The surface this nanobody covered was a set of β-strands and nearby loops on 4-hydroxybenzoyl-CoA thioesterase from a Gemmatimonadota bacterium, where valines and prolines sit among polar and charged side chains. All structures and binding effects here are model predictions, so please don't take them as experimental findings.

Target sequence: MTAQTHLKVRSYELDSYGHVNHAVYLNYFEAARFEAMEALGLSRSSMFERGLKIYVVRIEVDYLAQVFFGDALTIETTFEKLRRSSLSFHQSAVAVSPERASGPTVVARASVRSVWVSSEDGSPCQIPPEIPDGHRQNNI

Starting nanobody: QVQLQESGGGLVQAGGSLRLSCAASGSKISLHLITWYRQAPGKQREWVATMNSGGDTNYASSVEGRFTLSRDNAKNTVYLQMNSLKPEDTAVYYCNLFKSSTNYWGQGTQVTVSS

Predicted starting complex, target first:
Amino acid sequence: MTAQTHLKVRSYELDSYGHVNHAVYLNYFEAARFEAMEALGLSRSSMFERGLKIYVVRIEVDYLAQVFFGDALTIETTFEKLRRSSLSFHQSAVAVSPERASGPTVVARASVRSVWVSSEDGSPCQIPPEIPDGHRQNNI
Amino acid sequence: QVQLQESGGGLVQAGGSLRLSCAASGSKISLHLITWYRQAPGKQREWVATMNSGGDTNYASSVEGRFTLSRDNAKNTVYLQMNSLKPEDTAVYYCNLFKSSTNYWGQGTQVTVSS
């Protein structure tokens, strides 16, 4: 399953050069991961009620182009089950604006490894069944 | 496999209008970035317009105000309404779908604008 999240760059996210700070991309990717899970029925409240937590254990990010104020960002998010409790997210950020004459531009990619744990005892638990099984799954 | 088929091109006089269609199979257009590009003979491919999955649109400055993107999700089709056409709009128009870091292209449709 591929999910999309749409964001507009905010003025306070810019550094002194007028570009989005590299750490802010992580916030965009996080918002996109939670939106993707919510689309599957895994809202933050439903995870809390079920005693489920997800922790990021590794992030890899390739910064491919700068992001400016006025860019419309689209984040694609896909899931990869690694093990019973281990899940990877694969994410691409694409920027669009009239100022980008080449059109939609991939500005960053992320690979985010996570572990699902029980709130009761902090032990690893099974990935929720709502998460699709498969690497880079096609949309229905 | 994702496949895109453009249609609706043709010959039109300056000031006229055309509507291009991009019909997709193997993926839902409502879930991905859909982009129109164009390429005139001897020139580099030029971005025209993009629609995201939320229906938000962005246009190149050369077509802003004249071209409008729309979609029909039931027909899995994106439309490019081109008004106030100019000879400079003469090109092969390509539909593109961006999915999982891969670009999928149609074969293109010719638009010719005579003065």

Numbering runs sequentially along each chain, without an antibody scheme. Each variant was made from, and compared with, the best design so far.

The first mutation, D56E in CDR2, was predicted to be neutral for binding. The binder's Asp56 had no steady partner, and the longer glutamate only grazed the target's His6. The starting design stayed in place.

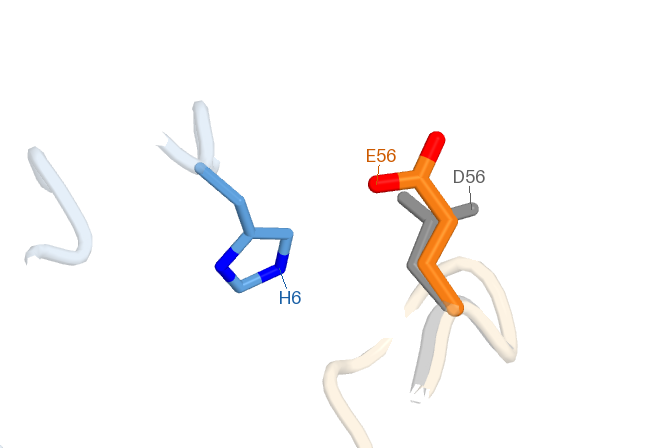
D56E beside target His6, with the old side chain in gray, the new one in orange and the target in blue. The close-ups each come from a single predicted structure, whose polar contacts are dashed; some don't hold up in repeat predictions, and the text doesn't count them.

With G54L, also in CDR2, the modelled complex was likely looser than the starting one. The glycine had brushed target His6, whereas the leucine brushed target Gln4 in a shifted pose. Binder Asn58 gained a hydrogen bond to target Lys8, but binder Leu31 lost its backbone hydrogen bond to Gln4. Glycine's small size or flexibility may have suited this loop.

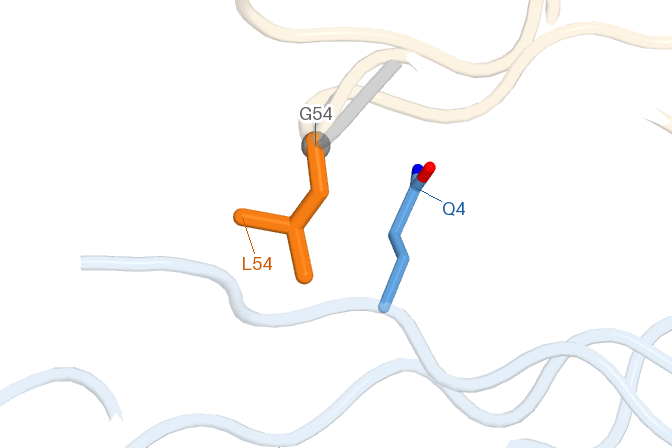
G54L with target Gln4.

With T35I in CDR1, the binder was predicted to underperform the starting design. Both side chains rested against target Pro104. Binder Arg45 gained a hydrogen bond to the backbone of target Ala101, while binder Leu31 and Ser53 lost theirs to target Gln4. The extra bulk may have nudged the interface out of position.

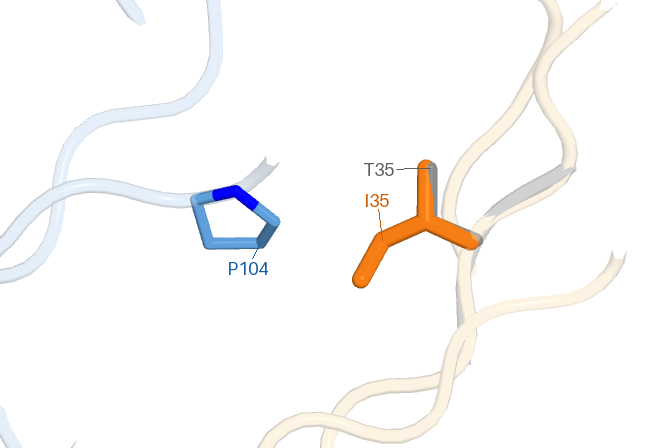
T35I with target Pro104.

The variant pairing N58L in CDR2 with F98L in CDR3 had a computed grip no tighter or looser than before. Binder Leu58 lay against target Val96, as the asparagine had. Binder Phe98 had covered target Glu76, Val94 and Val106, and leucine kept only Val94. New contacts may have compensated: binder Ser101 reached Val106, and binder Tyr37 hydrogen-bonded to the backbone of target Ser102. Neither mutation was kept.

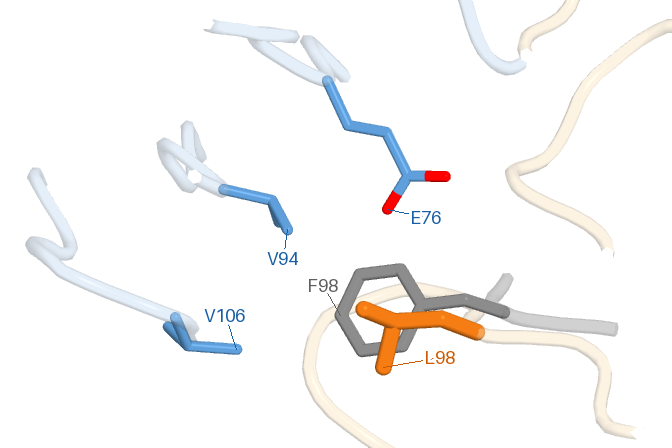
F98L with target Glu76, Val94 and Val106.

Next came L31F in CDR1, and its predicted effect on binding was neutral. Phenylalanine preserved the leucine's packing against target Asn139 but lost the backbone hydrogen bond to target Gln4, while binder Asn58 picked up a hydrogen bond to target Lys8. The ring found no additional partner and was not carried forward.

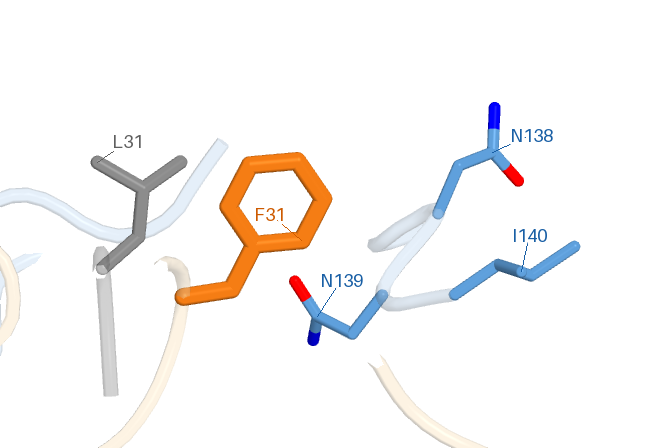
L31F with target Asn138, Asn139 and Ile140.

For binding, Y59W in CDR2 together with S100D in CDR3 was computed to be neutral. The binder gave up a glancing contact from Tyr59 to target Pro98, along with backbone hydrogen bonds from its Ser100 to target Glu76 and its Leu31 to target Gln4. Neither new residue had a steady partner. The contacts don't explain why these losses were tolerated, and the starting design remained the reference.

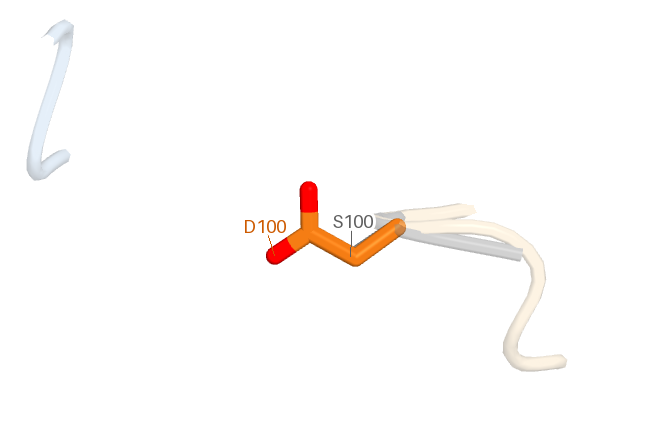
S100D, with no target residue near enough to draw.

The complex bearing L31M and L33F, both in CDR1, was predicted to be far looser. Originally, binder Leu33 had sat against target Thr74 and Val94, and binder Leu31 had engaged target Gln4 and Asn139. The variant could not be placed reliably, so its contacts are unknown. Since position 31 had tolerated phenylalanine, crowding at 33 is a plausible suspect, but neither mutation was tested alone.

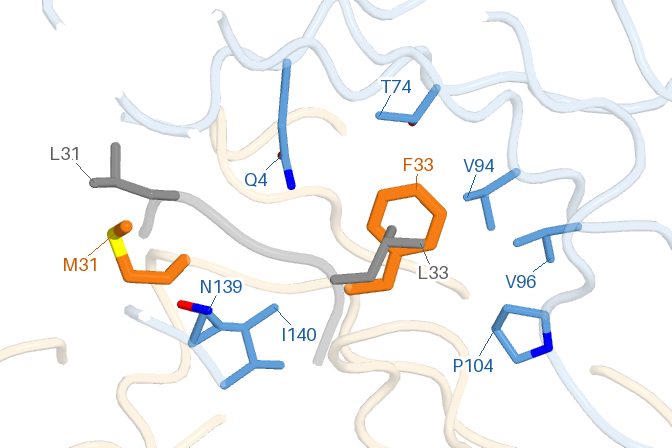
L31M and L33F with target residues including Gln4, Thr74, Val94 and Asn139.

With S53G in CDR2 and F98D in CDR3, the modelled binder fell short of the starting design. Binder Ser53 had hydrogen-bonded to target Gln4 and His6, and glycine offered only a backbone bond to Gln4. Binder Asp98 lost the ring's packing and just grazed target Glu76. A carboxylate seems a poor match for valines and another acid, although either mutation could have contributed.

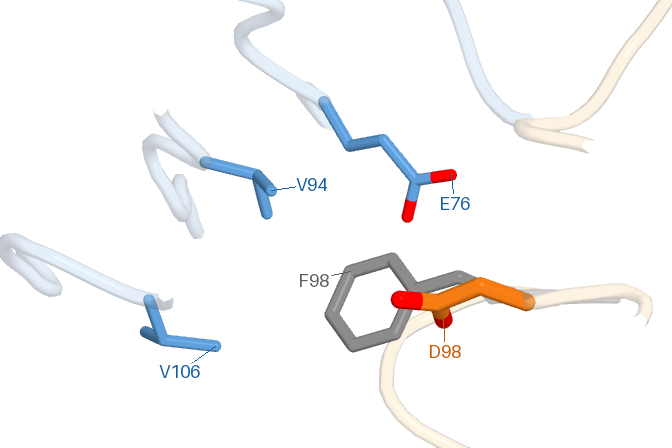
F98D with target Glu76, Val94 and Val106.

The variant combining N58Y in CDR2 with S101N in CDR3 had a tighter predicted grip than before. Binder Tyr58 kept target Val96 and extended to target Ala72, though framework Trp47 on the binder let go of Val96. Binder Asn101 retained the serine's hydrogen bonds to target Ser92 and Arg109, packed against that arginine and added a backbone hydrogen bond to target Glu76. Both larger residues plausibly helped by reaching further without giving up their old partners, but the credit can't be divided. This became the best design so far.

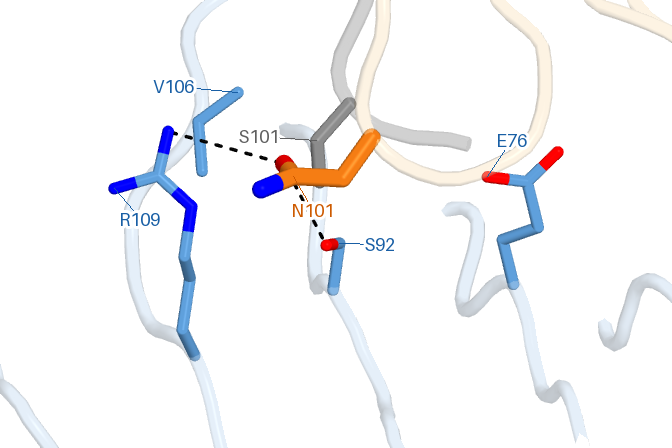
S101N with target Glu76, Ser92, Val106 and Arg109.

On that background came H32L in CDR1, with a favorable computed effect on binding. The histidine had leaned on target Thr2, whereas leucine settled against target Gln4. Binder Leu33 and Phe98 both gained backbone hydrogen bonds to Gln4, as binder Ser53 lost its bond there. Leu33 also traded target Thr74 for target Pro104. The leucine may have helped CDR1 and CDR3 close around the glutamine, and it was carried forward with N58Y and S101N.

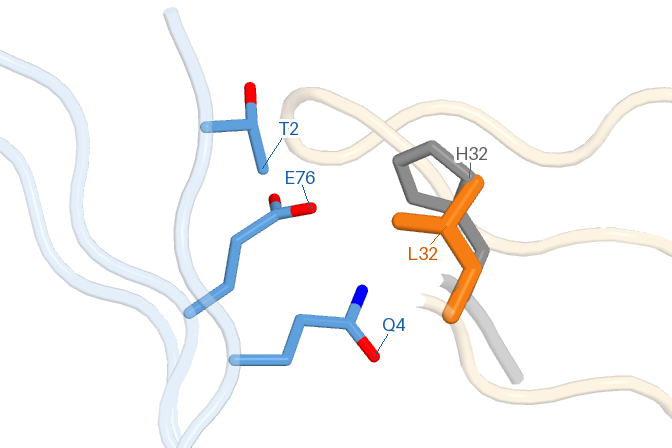
H32L with target Thr2, Gln4 and Glu76.

For binding, S100E in CDR3 was predicted to be neutral. Glutamate kept the backbone hydrogen bond to target Glu76 and replaced the serine's hydrogen bond to target Thr2 with packing, joined there by binder Lys99. That looked like an even trade, and the serine stayed.

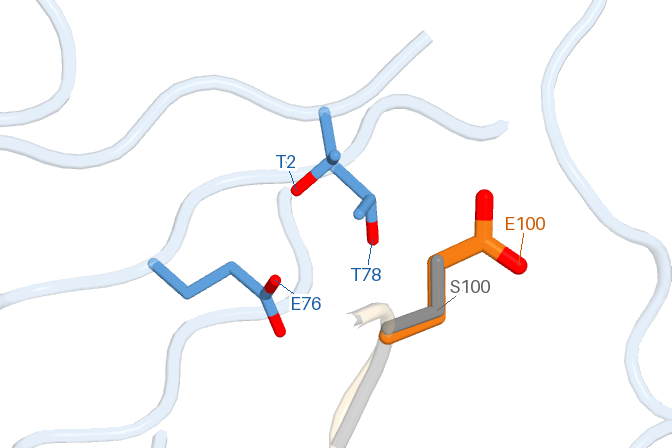
S100E with target Thr2, Glu76 and Thr78.

The modelled complex with L31H in CDR1 and N101D in CDR3 was likely much looser than with the best design so far. Binder position 31 only skimmed target Gln4, before and after. Binder Asp101 formed a salt bridge with target Arg109 and met target Val106, but lost the asparagine's hydrogen bonds to target Glu76 and Ser92. The pose shifted, bringing binder Tyr37 and Phe98 onto target Pro104 while binder Leu32, Leu33 and Thr35 lost packing. Whichever mutation drove this, an attractive charge pair did not make up for it.

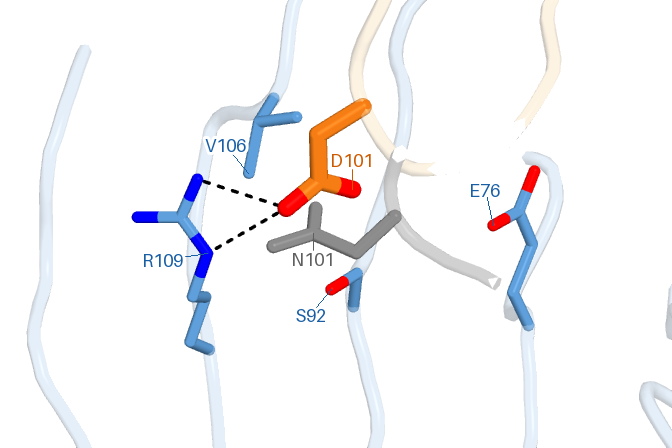
N101D with target Glu76, Ser92, Val106 and Arg109.

With L31Q in CDR1 and F98I in CDR3, the binder was expected to underperform the best design so far. Its Gln31 remained marginal, like the leucine. Its Ile98 made only faint contact with target Glu76, Val94 and Pro104, and binder positions 32, 33 and 98 all lost their hold on target Gln4. A β-branched side chain probably couldn't replace the broad ring, though this pair didn't isolate that effect.

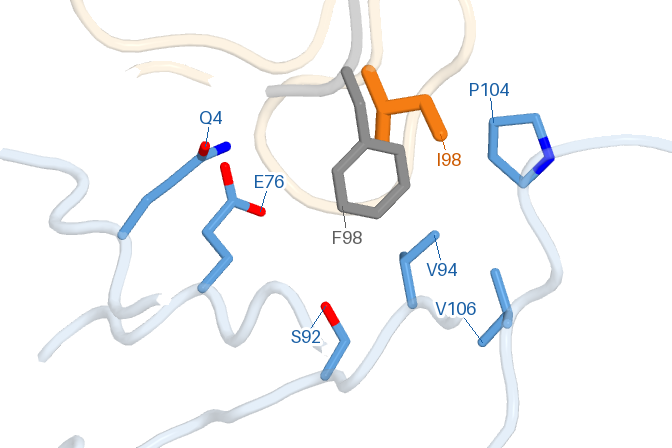
F98I with target Gln4, Glu76, Ser92, Val94, Pro104 and Val106.

For S100L in CDR3, the predicted effect on binding was unfavorable. Like glutamate, leucine packed against target Thr2 and kept the backbone bond to target Glu76, so losing the serine's hydroxyl is an unlikely explanation by itself. The difference may have lain further away, where binder Leu32 and Leu33 lost their contacts with target Gln4. New packing, including binder Tyr58 against target Pro98, did not compensate.

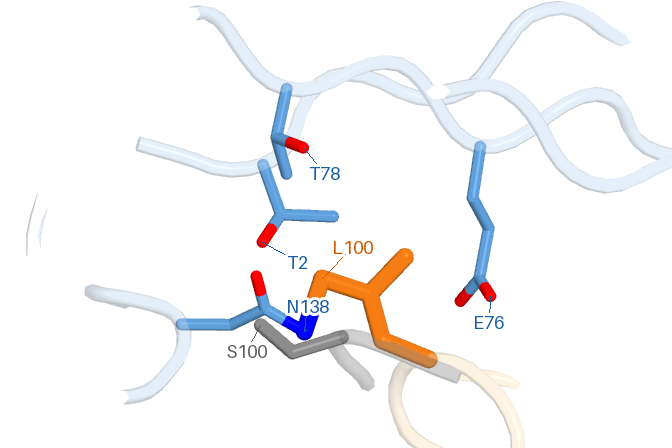
S100L with target Thr2, Glu76, Thr78 and Asn138.

F98H in CDR3 was computed to be strongly detrimental to binding. Histidine scarcely reached target Glu76 and Val94, and lost both target Val106 and the backbone bond to target Gln4. Binder Leu32 and Leu33 also released Gln4, and binder Asn101 lost its backbone bond to Glu76. As a lone mutation, this was the clearest sign that a smaller, more polar ring suited the valine patch poorly.

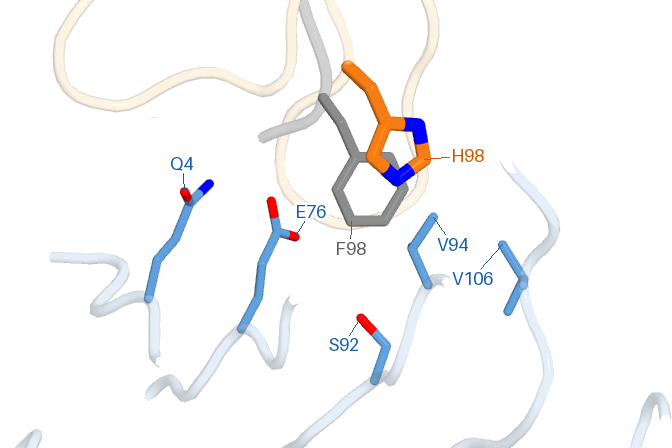
F98H with target Gln4, Glu76, Ser92, Val94 and Val106.

The best design overall carried H32L, N58Y and S101N. It was predicted to bind far better than the start, with a confidently modelled interface.

Final sequence: QVQLQESGGGLVQAGGSLRLSCAASGSKISLLLITWYRQAPGKQREWVATMNSGGDTYYASSVEGRFTLSRDNAKNTVYLQMNSLKPEDTAVYYCNLFKSNTNYWGQGTQVTVSS

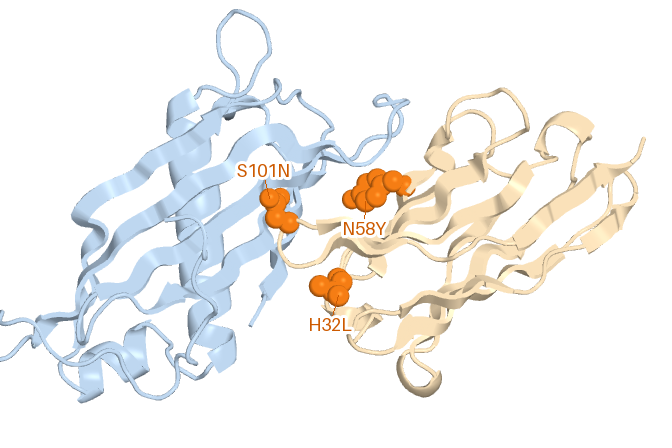
The final complex, with the target in pale blue, the binder in pale orange and the H32L, N58Y and S101N side chains as orange spheres.

For this target, the predictions favored a hydrophobic center with neutral hydrogen-bonding groups around it. In the center, the binder's Phe98 and Leu33 covered target Val94, with the ring extending to target Val106, while the binder's Thr35, Trp47 and Thr50 met target Pro104. Around them, the preferred binder residues were leucine at 32 against target Gln4 and, tested as a pair, tyrosine at 58 over target Ala72 and Val96 and asparagine at 101 bonding to target Glu76, Ser92 and Arg109.

The predictions argued against histidine at binder position 98, leucine at 54 or 100, and isoleucine at 35. Phenylalanine at 33, isoleucine at 98 and aspartate at 98 or 101 also fared poorly, though only tested alongside other mutations. Binder positions 56 and 100 accepted glutamate without benefit. Above all, the models favored keeping a broad nonpolar side chain at 98 and preserving the backbone hydrogen bonds from binder positions 33 and 98 to the target's Gln4.